Designing a minibinder against a uroporphyrinogen III synthase domain protein

A phenylalanine in a loop near the target's C-terminus was the most distinctive residue of this site, with several binder side chains gathered around it. The target was a tetrapyrrole biosynthesis uroporphyrinogen III synthase domain-containing protein from a Gammaproteobacteria bacterium, and the binder was a helical miniprotein of 68 residues. Every structure and outcome here was computed, not measured in a laboratory.

Target sequence: MNIVDTRAKNTFNFVKRKKIKNIPLFELSFLDHSIDISGYTDVIFQSTPSVEFFNHHKDLVNKNIFAMGPGTQSCLGAKGISSKIPEDPGSEGLKKLIKSNIGPGKFLIVKGQGGLNIISDYLKAEGAEVDTVQNYQRVRFSSYSHLSEDFNKADFVIFPSRLAAEIYFKEIYNPNINSKFVTISSRIKEYVDSLGFENFQLNYFADNFESEILKLT

Starting binder: SVDEIQEAHDQLDEESQEIFIDLFFEAKKLAKEGDPEFAEVYDEFEDFLDDLFSEEEFELLFDYLLSR

This is the structural model for those sequences.
Amino acid sequence: MNIVDTRAKNTFNFVKRKKIKNIPLFELSFLDHSIDISGYTDVIFQSTPSVEFFNHHKDLVNKNIFAMGPGTQSCLGAKGISSKIPEDPGSEGLKKLIKSNIGPGKFLIVKGQGGLNIISDYLKAEGAEVDTVQNYQRVRFSSYSHLSEDFNKADFVIFPSRLAAEIYFKEIYNPNINSKFVTISSRIKEYVDSLGFENFQLNYFADNFESEILKLT
Amino acid sequence: SVDEIQEAHDQLDEESQEIFIDLFFEAKKLAKEGDPEFAEVYDEFEDFLDDLFSEEEFELLFDYLLSR
């Protein structure tokens, strides 16, 4: 049985799954962000890739540095940069944390391309000066033909992200493929359902994940 | 239980879901290897989940990560 997981290579590799072959369908890529940050007093990192792909680390001295959560804070710490995280996770906690700096501060938000602008919109609505830098993107490959043999052989394809599912059905899928599709969240399942493909939502975090896939035969 | 872990993940926004996957599998790998860095990664995961998990759910998560 050939099981393919489409998890992106540029995220952390945490567990060997001996029967599952990892075939990424996109990667995280640097976006040029040649910007003078000397005028900003406050810098917000929204993700671990936003820290990893930021190339102005030395210019962060004497600024208030904020991280969306402890993972992003840990990434900054590994680069010698102290930061504050919200007491409550997510955008609401971050809004609370930065509120006292709004009057005197000039904010820079570092994030990936796309997504929601919740923090930027909040700061603008409160009358703060804020700019956003997008320093990484999810990059589709220029071609998927080099993967066609692997996917034609696949008995199961796992979608741990919506973008991976989108790429697969748009660029790789053909009617001669007889694979079964595994989704790992309700958001991804709903997306694949909307495309008209049967898919089986399984628990990605369970030790029996591989054996549950094999039961689908 | 692993069903509670899946439900906690399902309640997160898309970006937080990616972080959850990374932390969960890093903690599980370190636990299986007996690596002392497990404590630091688990503490980050626990802080990340603080508003989503009760004390009882954290005990189940901890036991699950250390189980085979």
């Amino acid at each position: 049985m050939n099981i393919v997981d489409t998890r992106a290579k540029n995220t952390f590799n945490f567990v060997k799954r001996k029967k599952i072959k990892n075939i990424p369908l996109f990667e995280l890529s640097f976006l040029d962000h040649s910007i003078d940050i000397s005028g900003y007093t406050d810098v917000i990192f929204q993700s671990t890739p936003s820290v990893e792909f930021f190339n102005h680390h030395k210019d962060l001295v004497n600024k208030n540095i904020f991280a969306m959560g402890p993972g992003t804070q840990s990434c900054l710490g590994a680069k010698g940069i102290s930061s504050k995280i919200p007491e409550d996770p997510g955008s609401e906690g971050l809004k609370k944390l930065i509120k006292s700096n709004i009057g005197p501060g000039k904010f820079l938000i570092v994030k990936g391309q796309g997504g929601l602008n919740i923090i930027s919109d909040y700061l603008k609505a409160e009358g703060a000066e804020v700019d956003t830098v997008q320093n990484y993107q999810r990059v589709r490959f220029s071609s998927y033909s080099h993967l066609s043999e692997d996917f034609n052989k696949a008995d199961f394809v796992i979608f741990p992200s919506r973008l991976a599912a989108e790429i697969y059905f748009k660029e790789i899928y053909n009617p001669n493929i007889n694979s079964k599709f595994v989704t790992i969240s309700s958001r991804i399942k709903e997306y694949v359902d909307s495309l008209g493909f049967e898919n089986f939502q399984l628990n990605y975090f369970a030790d029996n994940f591989e054996s549950e896939i094999l039961k689908l035969t | 239980s692993v069903d509670e872990i899946q439900e906690a993940h399902d309640q997160l926004d898309e970006e937080s879901q990616e972080i959850f996957i990374d932390l969960f599998f890093e903690a599980k790998k370190l636990a299986k290897e007996g690596d002392p860095e497990f404590a630091e990664v688990y503490d980050e995961f626990e802080d990340f989940l603080d508003d989503l998990f009760s004390e009882e759910e954290f005990e189940l998560l901890f036991d699950y990560l250390l189980s085979r």

That residue, target Phe205, initially contacted binder Ile5 and His9 in helix 1, and Phe20, Ile21, Phe24 and Phe25 in helix 2. Binder Asp22 and Lys28 formed salt bridges with target Arg7 and Asp207, respectively. Each variant was made by changing the best binder so far, the running best.

1. Provided His9→Phe/Gln17→Glu/Phe24→Tyr was present, the binder's hold was predicted to loosen. Binder His9 and Phe24 had rested against target Phe205, while Gln17 had hydrogen-bonded to target Arg187. The variant could not be placed reliably, so no single change could be blamed, and the starting design was retained.

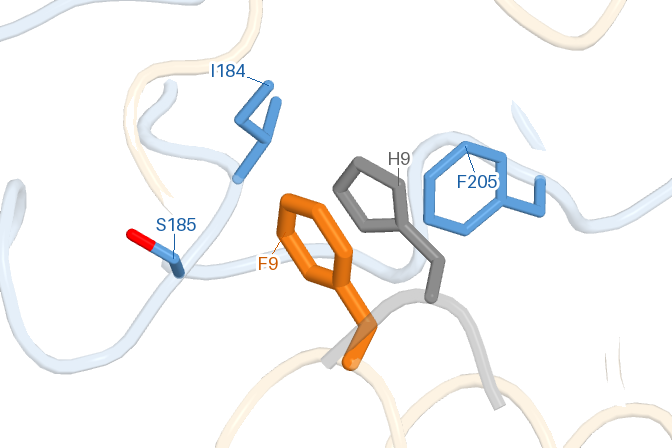
His9→Phe beside target Ile184, Ser185 and Phe205, with the old side chain gray, the new one orange and target residues blue. Throughout, dashed lines are the polar contacts of just the one model drawn; the discussion ignores those that don't recur across predictions.

2. In silico, Gln6→Pro/Glu26→Leu lowered affinity. Binder Gln6, in helix 1, had hydrogen-bonded to the backbone of target Leu202 and touched target Asn203, whereas Glu26, in helix 2, had no lasting contact. No dependable binding geometry emerged to explain the loss, and the pair was dropped.

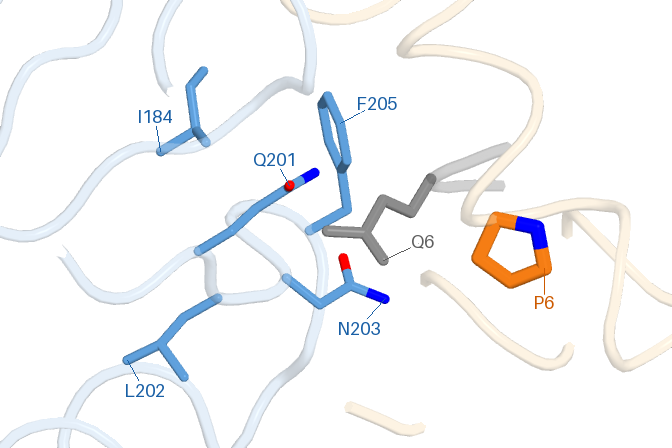
Gln6→Pro near target Gln201, Leu202 and Asn203.

3. For the binder carrying Gln6→Arg/Glu15→Ala/Glu26→Ile, predicted association was disfavored relative to the running best. Of the replaced residues, only Gln6 had engaged the target consistently. All three changes made the binder less negative, which may have suited this arginine-rich site poorly, but the variant's placement was uncertain. It was discarded.

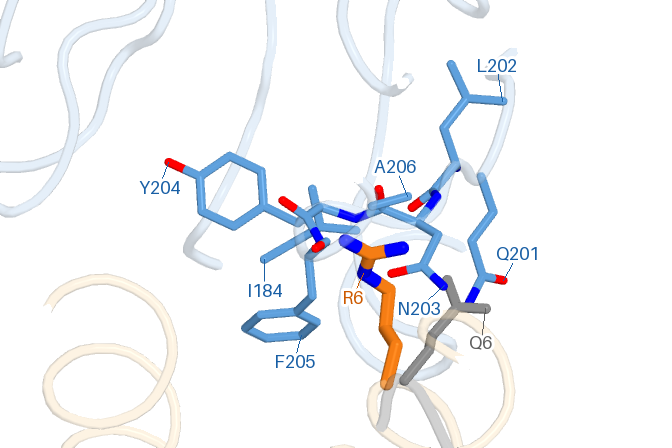
Gln6→Arg near target Leu202, Asn203 and Tyr204.

4. With Asp3→Glu present, the binder's hold was expected to stay about the same. Both acids only grazed target Asn203 from helix 1, so the extra methylene apparently mattered little. Elsewhere, binder Glu14 and Glu18 gained contacts, while binder Tyr64 lost a hydrogen bond to the backbone of target Asp207. The starting design remained the running best.

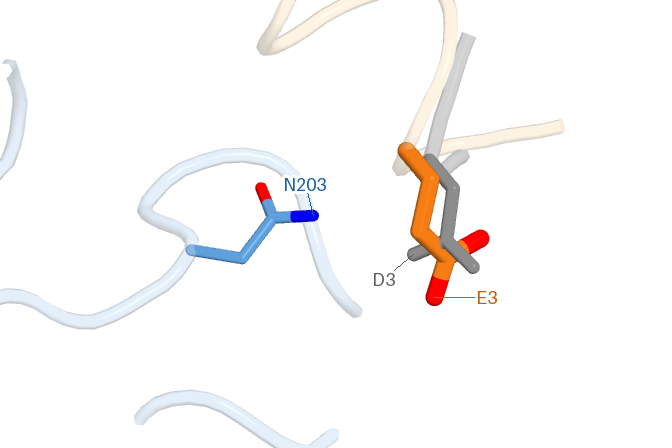
Asp3→Glu beside target Asn203.

5. Glu14→Asp/Asp47→Ala raised the computed affinity. In helix 2, Glu14 had merely brushed the target's arginines, but the shorter Asp14 lay against target Arg162 and formed a salt bridge with target Arg187. Binder Glu15 also paired with target Arg138. In helix 3, Asp47 had lacked a steady partner, and Ala47 lightly touched target Met68, Pro89 and Gly90. Better charge pairing was a plausible cause, although neither change was tested alone. Both were carried forward.

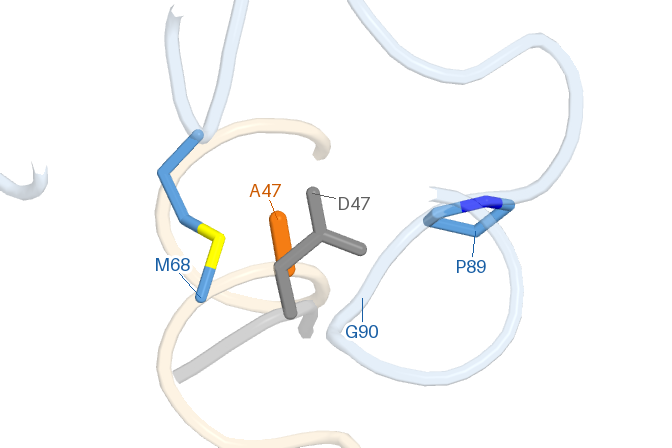
Asp47→Ala beside target Met68, Pro89 and Gly90.

6. For the binder carrying Gln6→Pro/Lys32→Arg, modelled association was strongly disfavored. Proline removed the amide that had bonded to the backbone of target Leu202, while Lys32, in helix 2, had made no regular contact. Without a trustworthy model of the complex, the size of the loss went unexplained. The pair was rejected.

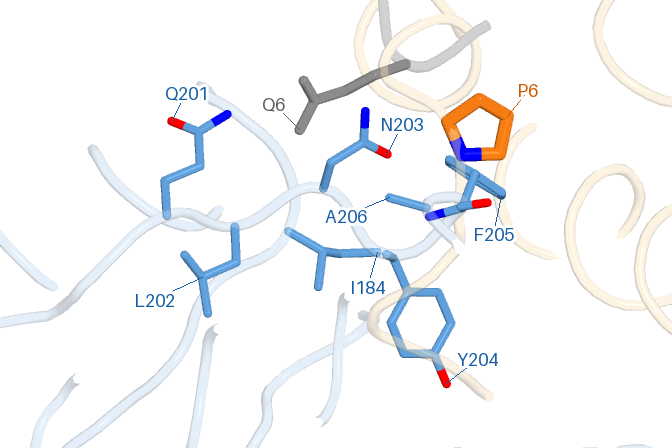
Gln6→Pro near target Leu202, Asn203 and Phe205.

7. Provided Phe24→Tyr was present, the predicted hold loosened greatly. Binder Phe24 had been part of the nonpolar cluster around target Phe205, and the tyrosine variant found no convincing placement. This change isolated a single hydroxyl group, which may have crowded the cluster or been buried without a hydrogen-bond partner. Phe24 stayed.

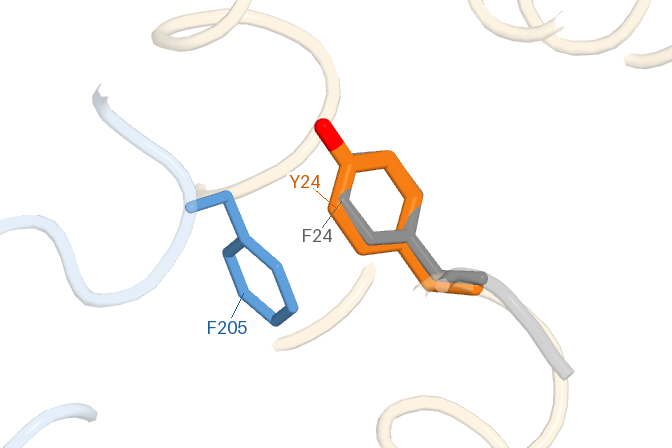
Phe24→Tyr beside target Phe205.

8. In silico, Asp14→Asn/Gln17→Lys sharply lowered affinity. Binder Asp14 had paired with target Arg187, and binder Gln17 had skimmed target Ser185 and Arg187. The new contacts could not be established, but removing a negative charge and adding a positive one beside an arginine probably worked against association. Neither change was kept.

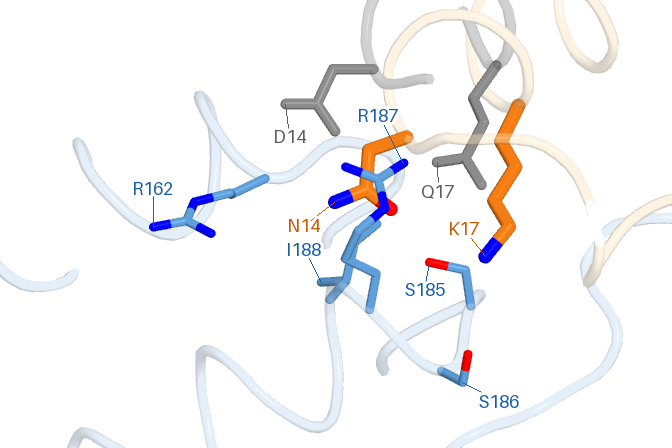
Asp14→Asn/Gln17→Lys near target Arg162, Ser185 and Arg187.

9. For the binder carrying His9→Phe/Asp43→Ala/Phe48→Gln, predicted association was favored over the running best. Binder Phe9 kept the histidine's contacts with target Ile184 and Phe205 and added target Ser185. In helix 3, Ala43 met target Pro70 as the aspartate had, and Gln48 hydrogen-bonded to the backbone of target Gln46, where the phenylalanine had made no stable contact. Binder Glu44 and Asp50 also reached the target, while helix 1 lost some contacts. All three changes were adopted. His9→Phe had also been in the first variant, a reminder that a group's outcome cannot be assigned to each member.

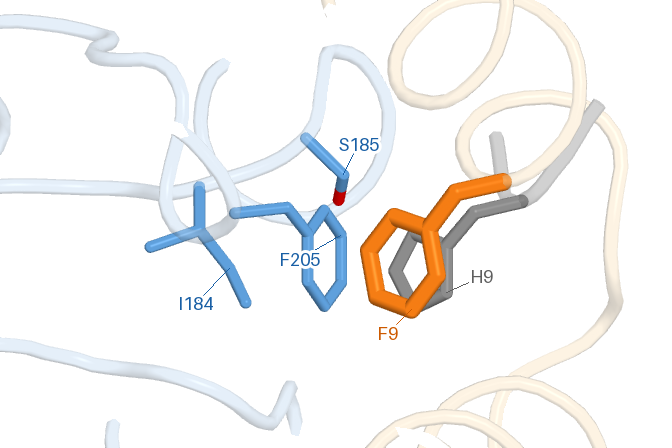
His9→Phe beside target Ile184, Ser185 and Phe205.

10. With Leu12→Phe/Gln48→Leu present, the hold was expected to loosen greatly. Binder Leu12, in the loop after helix 1, had bonded through its backbone to target Arg187. A bulkier ring might have disturbed that loop, and a leucine side chain could not reproduce binder Gln48's hydrogen bond. No reliable structure distinguished these possibilities, and both changes were dropped.

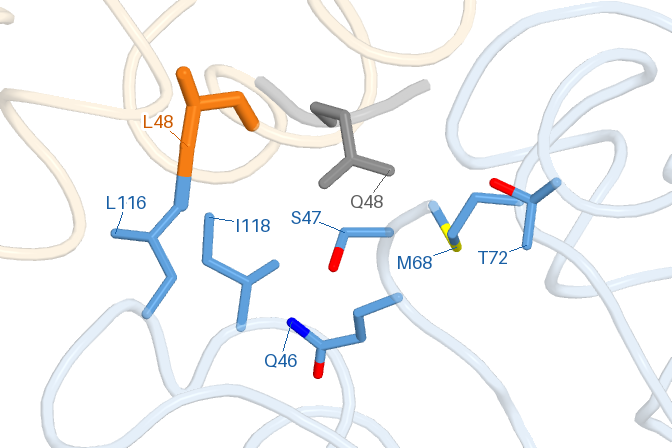
Gln48→Leu near target Gln46, Met68 and Ile118.

11. Gln6→Pro/Leu66→Lys raised the predicted affinity. Binder Gln6 had by then bonded to the backbone of target Ile184 and touched target Asn203. Pro6 had no persistent contact, nor did either residue at position 66 in helix 4. Binder Val2 lost contacts, but binder Ile5 regained target Phe205, and binder Asp10 formed a backbone hydrogen bond with target Arg187. These shifts did not clearly explain why proline fared differently here, with a new partner change and a new background. Both changes were carried forward.

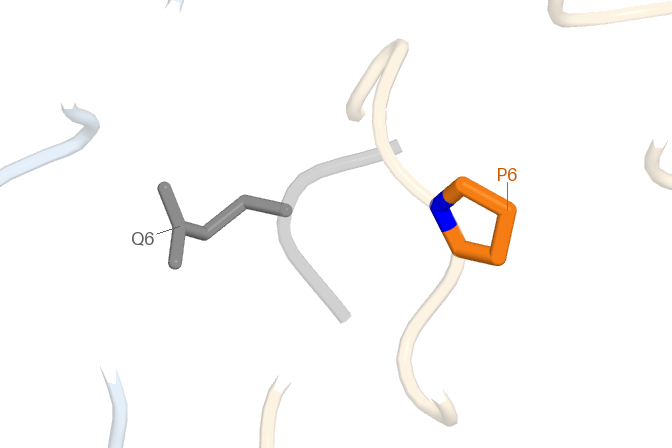
Gln6→Pro, with no target residue close enough to be drawn.

12. For the binder carrying Phe9→Val/Ala43→Asn, computed association was strongly disfavored. Binder Phe9 had spanned target Ile184, Ser185 and Phe205, and binder Ala43 had met target Pro70. The variant had no well-defined placement. Valine, smaller and less suited to a helix, may have left a gap, although a cost from the asparagine could not be excluded. The running best stood.

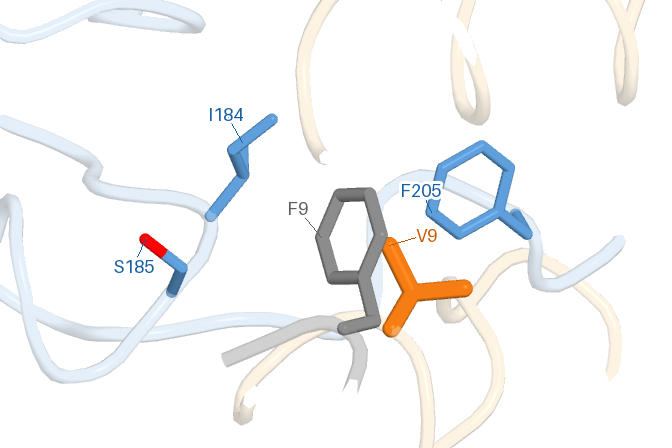
Phe9→Val beside target Ile184, Ser185 and Phe205.

13. Provided Gln17→Glu/Lys29→Ser/Asp50→Ser was present, the modelled hold loosened greatly. Binder Glu17 kept the hydrogen bond to target Ser185 and replaced the one to target Arg187 with a salt bridge. However, binder Ser29 lost the lysine's contact with target Phe14, and binder Ser50 traded target Pro89 and Gly90 for a faint touch on target Ser91. Binder Glu40 also lost its bond to target Ser74. These losses may have outweighed any benefit of the salt bridge, and the variant was discarded.

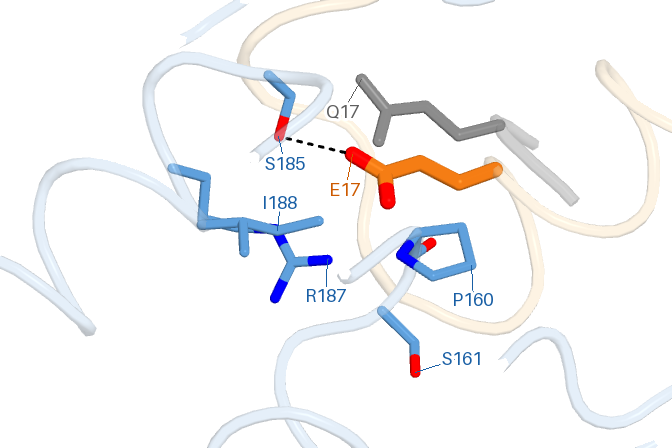
Gln17→Glu near target Ser161, Ser185 and Arg187.

14. In silico, Glu44→Gln/Asp50→Glu lowered affinity by a wide margin. Binder Glu44 had hydrogen-bonded to the backbone of target Gly71 and Thr72 and to the threonine's side chain, at the start of a helix, where a negative charge is generally welcome. Gln44 lost those bonds and shifted toward target Met68, Ile85 and Pro86. Binder residue 50 moved from target Pro89 and Gly90 to Ser91, and binder Glu40 and Ala43 left target Pro70. Two conservative changes thus seemed to unseat helix 3, and neither was kept.

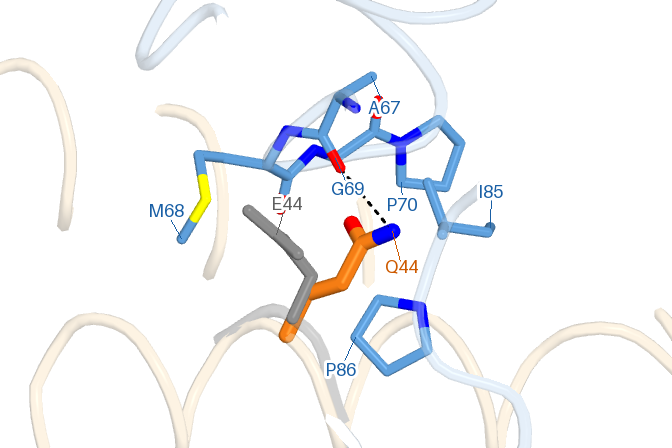
Glu44→Gln near target Met68, Gly69, Ile85 and Pro86.

15. For the binder carrying Ala8→Leu, predicted association was favored over the running best. Neither side chain at this helix 1 position steadily touched the target. Binder Val2 regained target Asn203 and Ala206, binder Pro6 reached target Asn203, and binder Asp10 lost some contacts. The benefit was presumably indirect, perhaps through the seating of helix 1. The change was adopted.

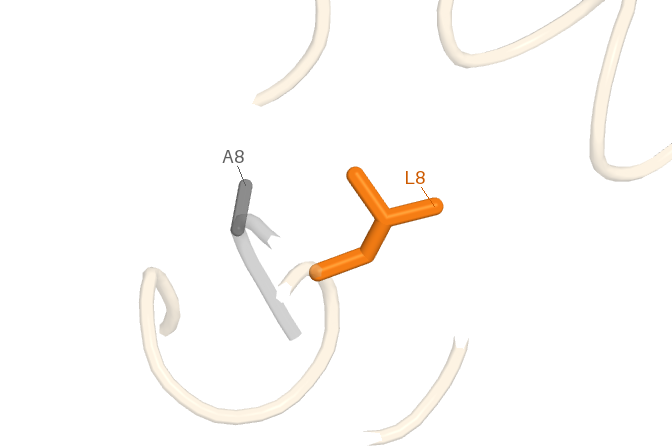
Ala8→Leu, with no target residue near enough to be shown.

This last variant was the best overall, with a confidently modelled interface and far better predicted binding than the start. It carried Gln6→Pro/Ala8→Leu/His9→Phe/Glu14→Asp/Asp43→Ala/Asp47→Ala/Phe48→Gln/Leu66→Lys.

Final binder: SVDEIPELFDQLDDESQEIFIDLFFEAKKLAKEGDPEFAEVYAEFEAQLDDLFSEEEFELLFDYLKSR

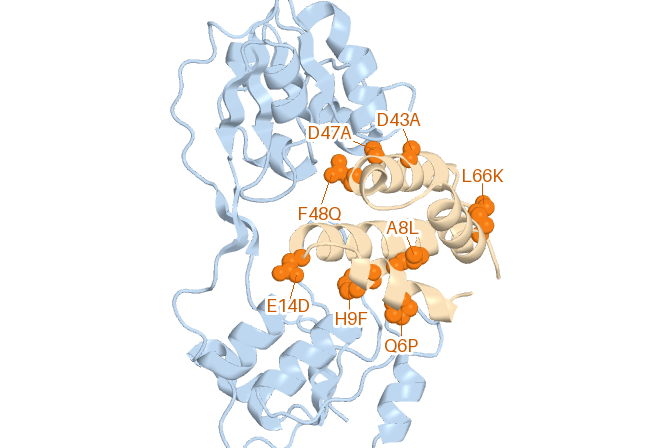
The final complex, with the target pale blue, the binder pale orange and side chains that differ from the start as orange spheres.

Against this target, the predictions favored three features. The first was a nonpolar cradle for target Phe205, built from binder Ile5, Phe9, Phe20, Ile21, Phe24 and Phe25. The second was complementary charge along helix 2: binder Asp14 facing target Arg162 and Arg187, Glu18 facing target Arg138, Asp22 facing target Arg7, and Lys28 facing target Asp207. The third was a close fit along helix 3, with small alanines at binder positions 43 and 47, hydrogen bonds from Glu44 and Gln48 to the target backbone, and Asp50 against target Pro89 and Gly90. Away from direct contact, they preferred leucine to alanine at binder position 8.

The clearest change to avoid, according to the predictions, was tyrosine at binder position 24. They also disfavored combinations that shrank binder Phe9, replaced Gln17 with a charged residue, neutralized Asp14 or Glu44, put leucine in place of Gln48, or altered Asp50, although none of those changes was tested alone.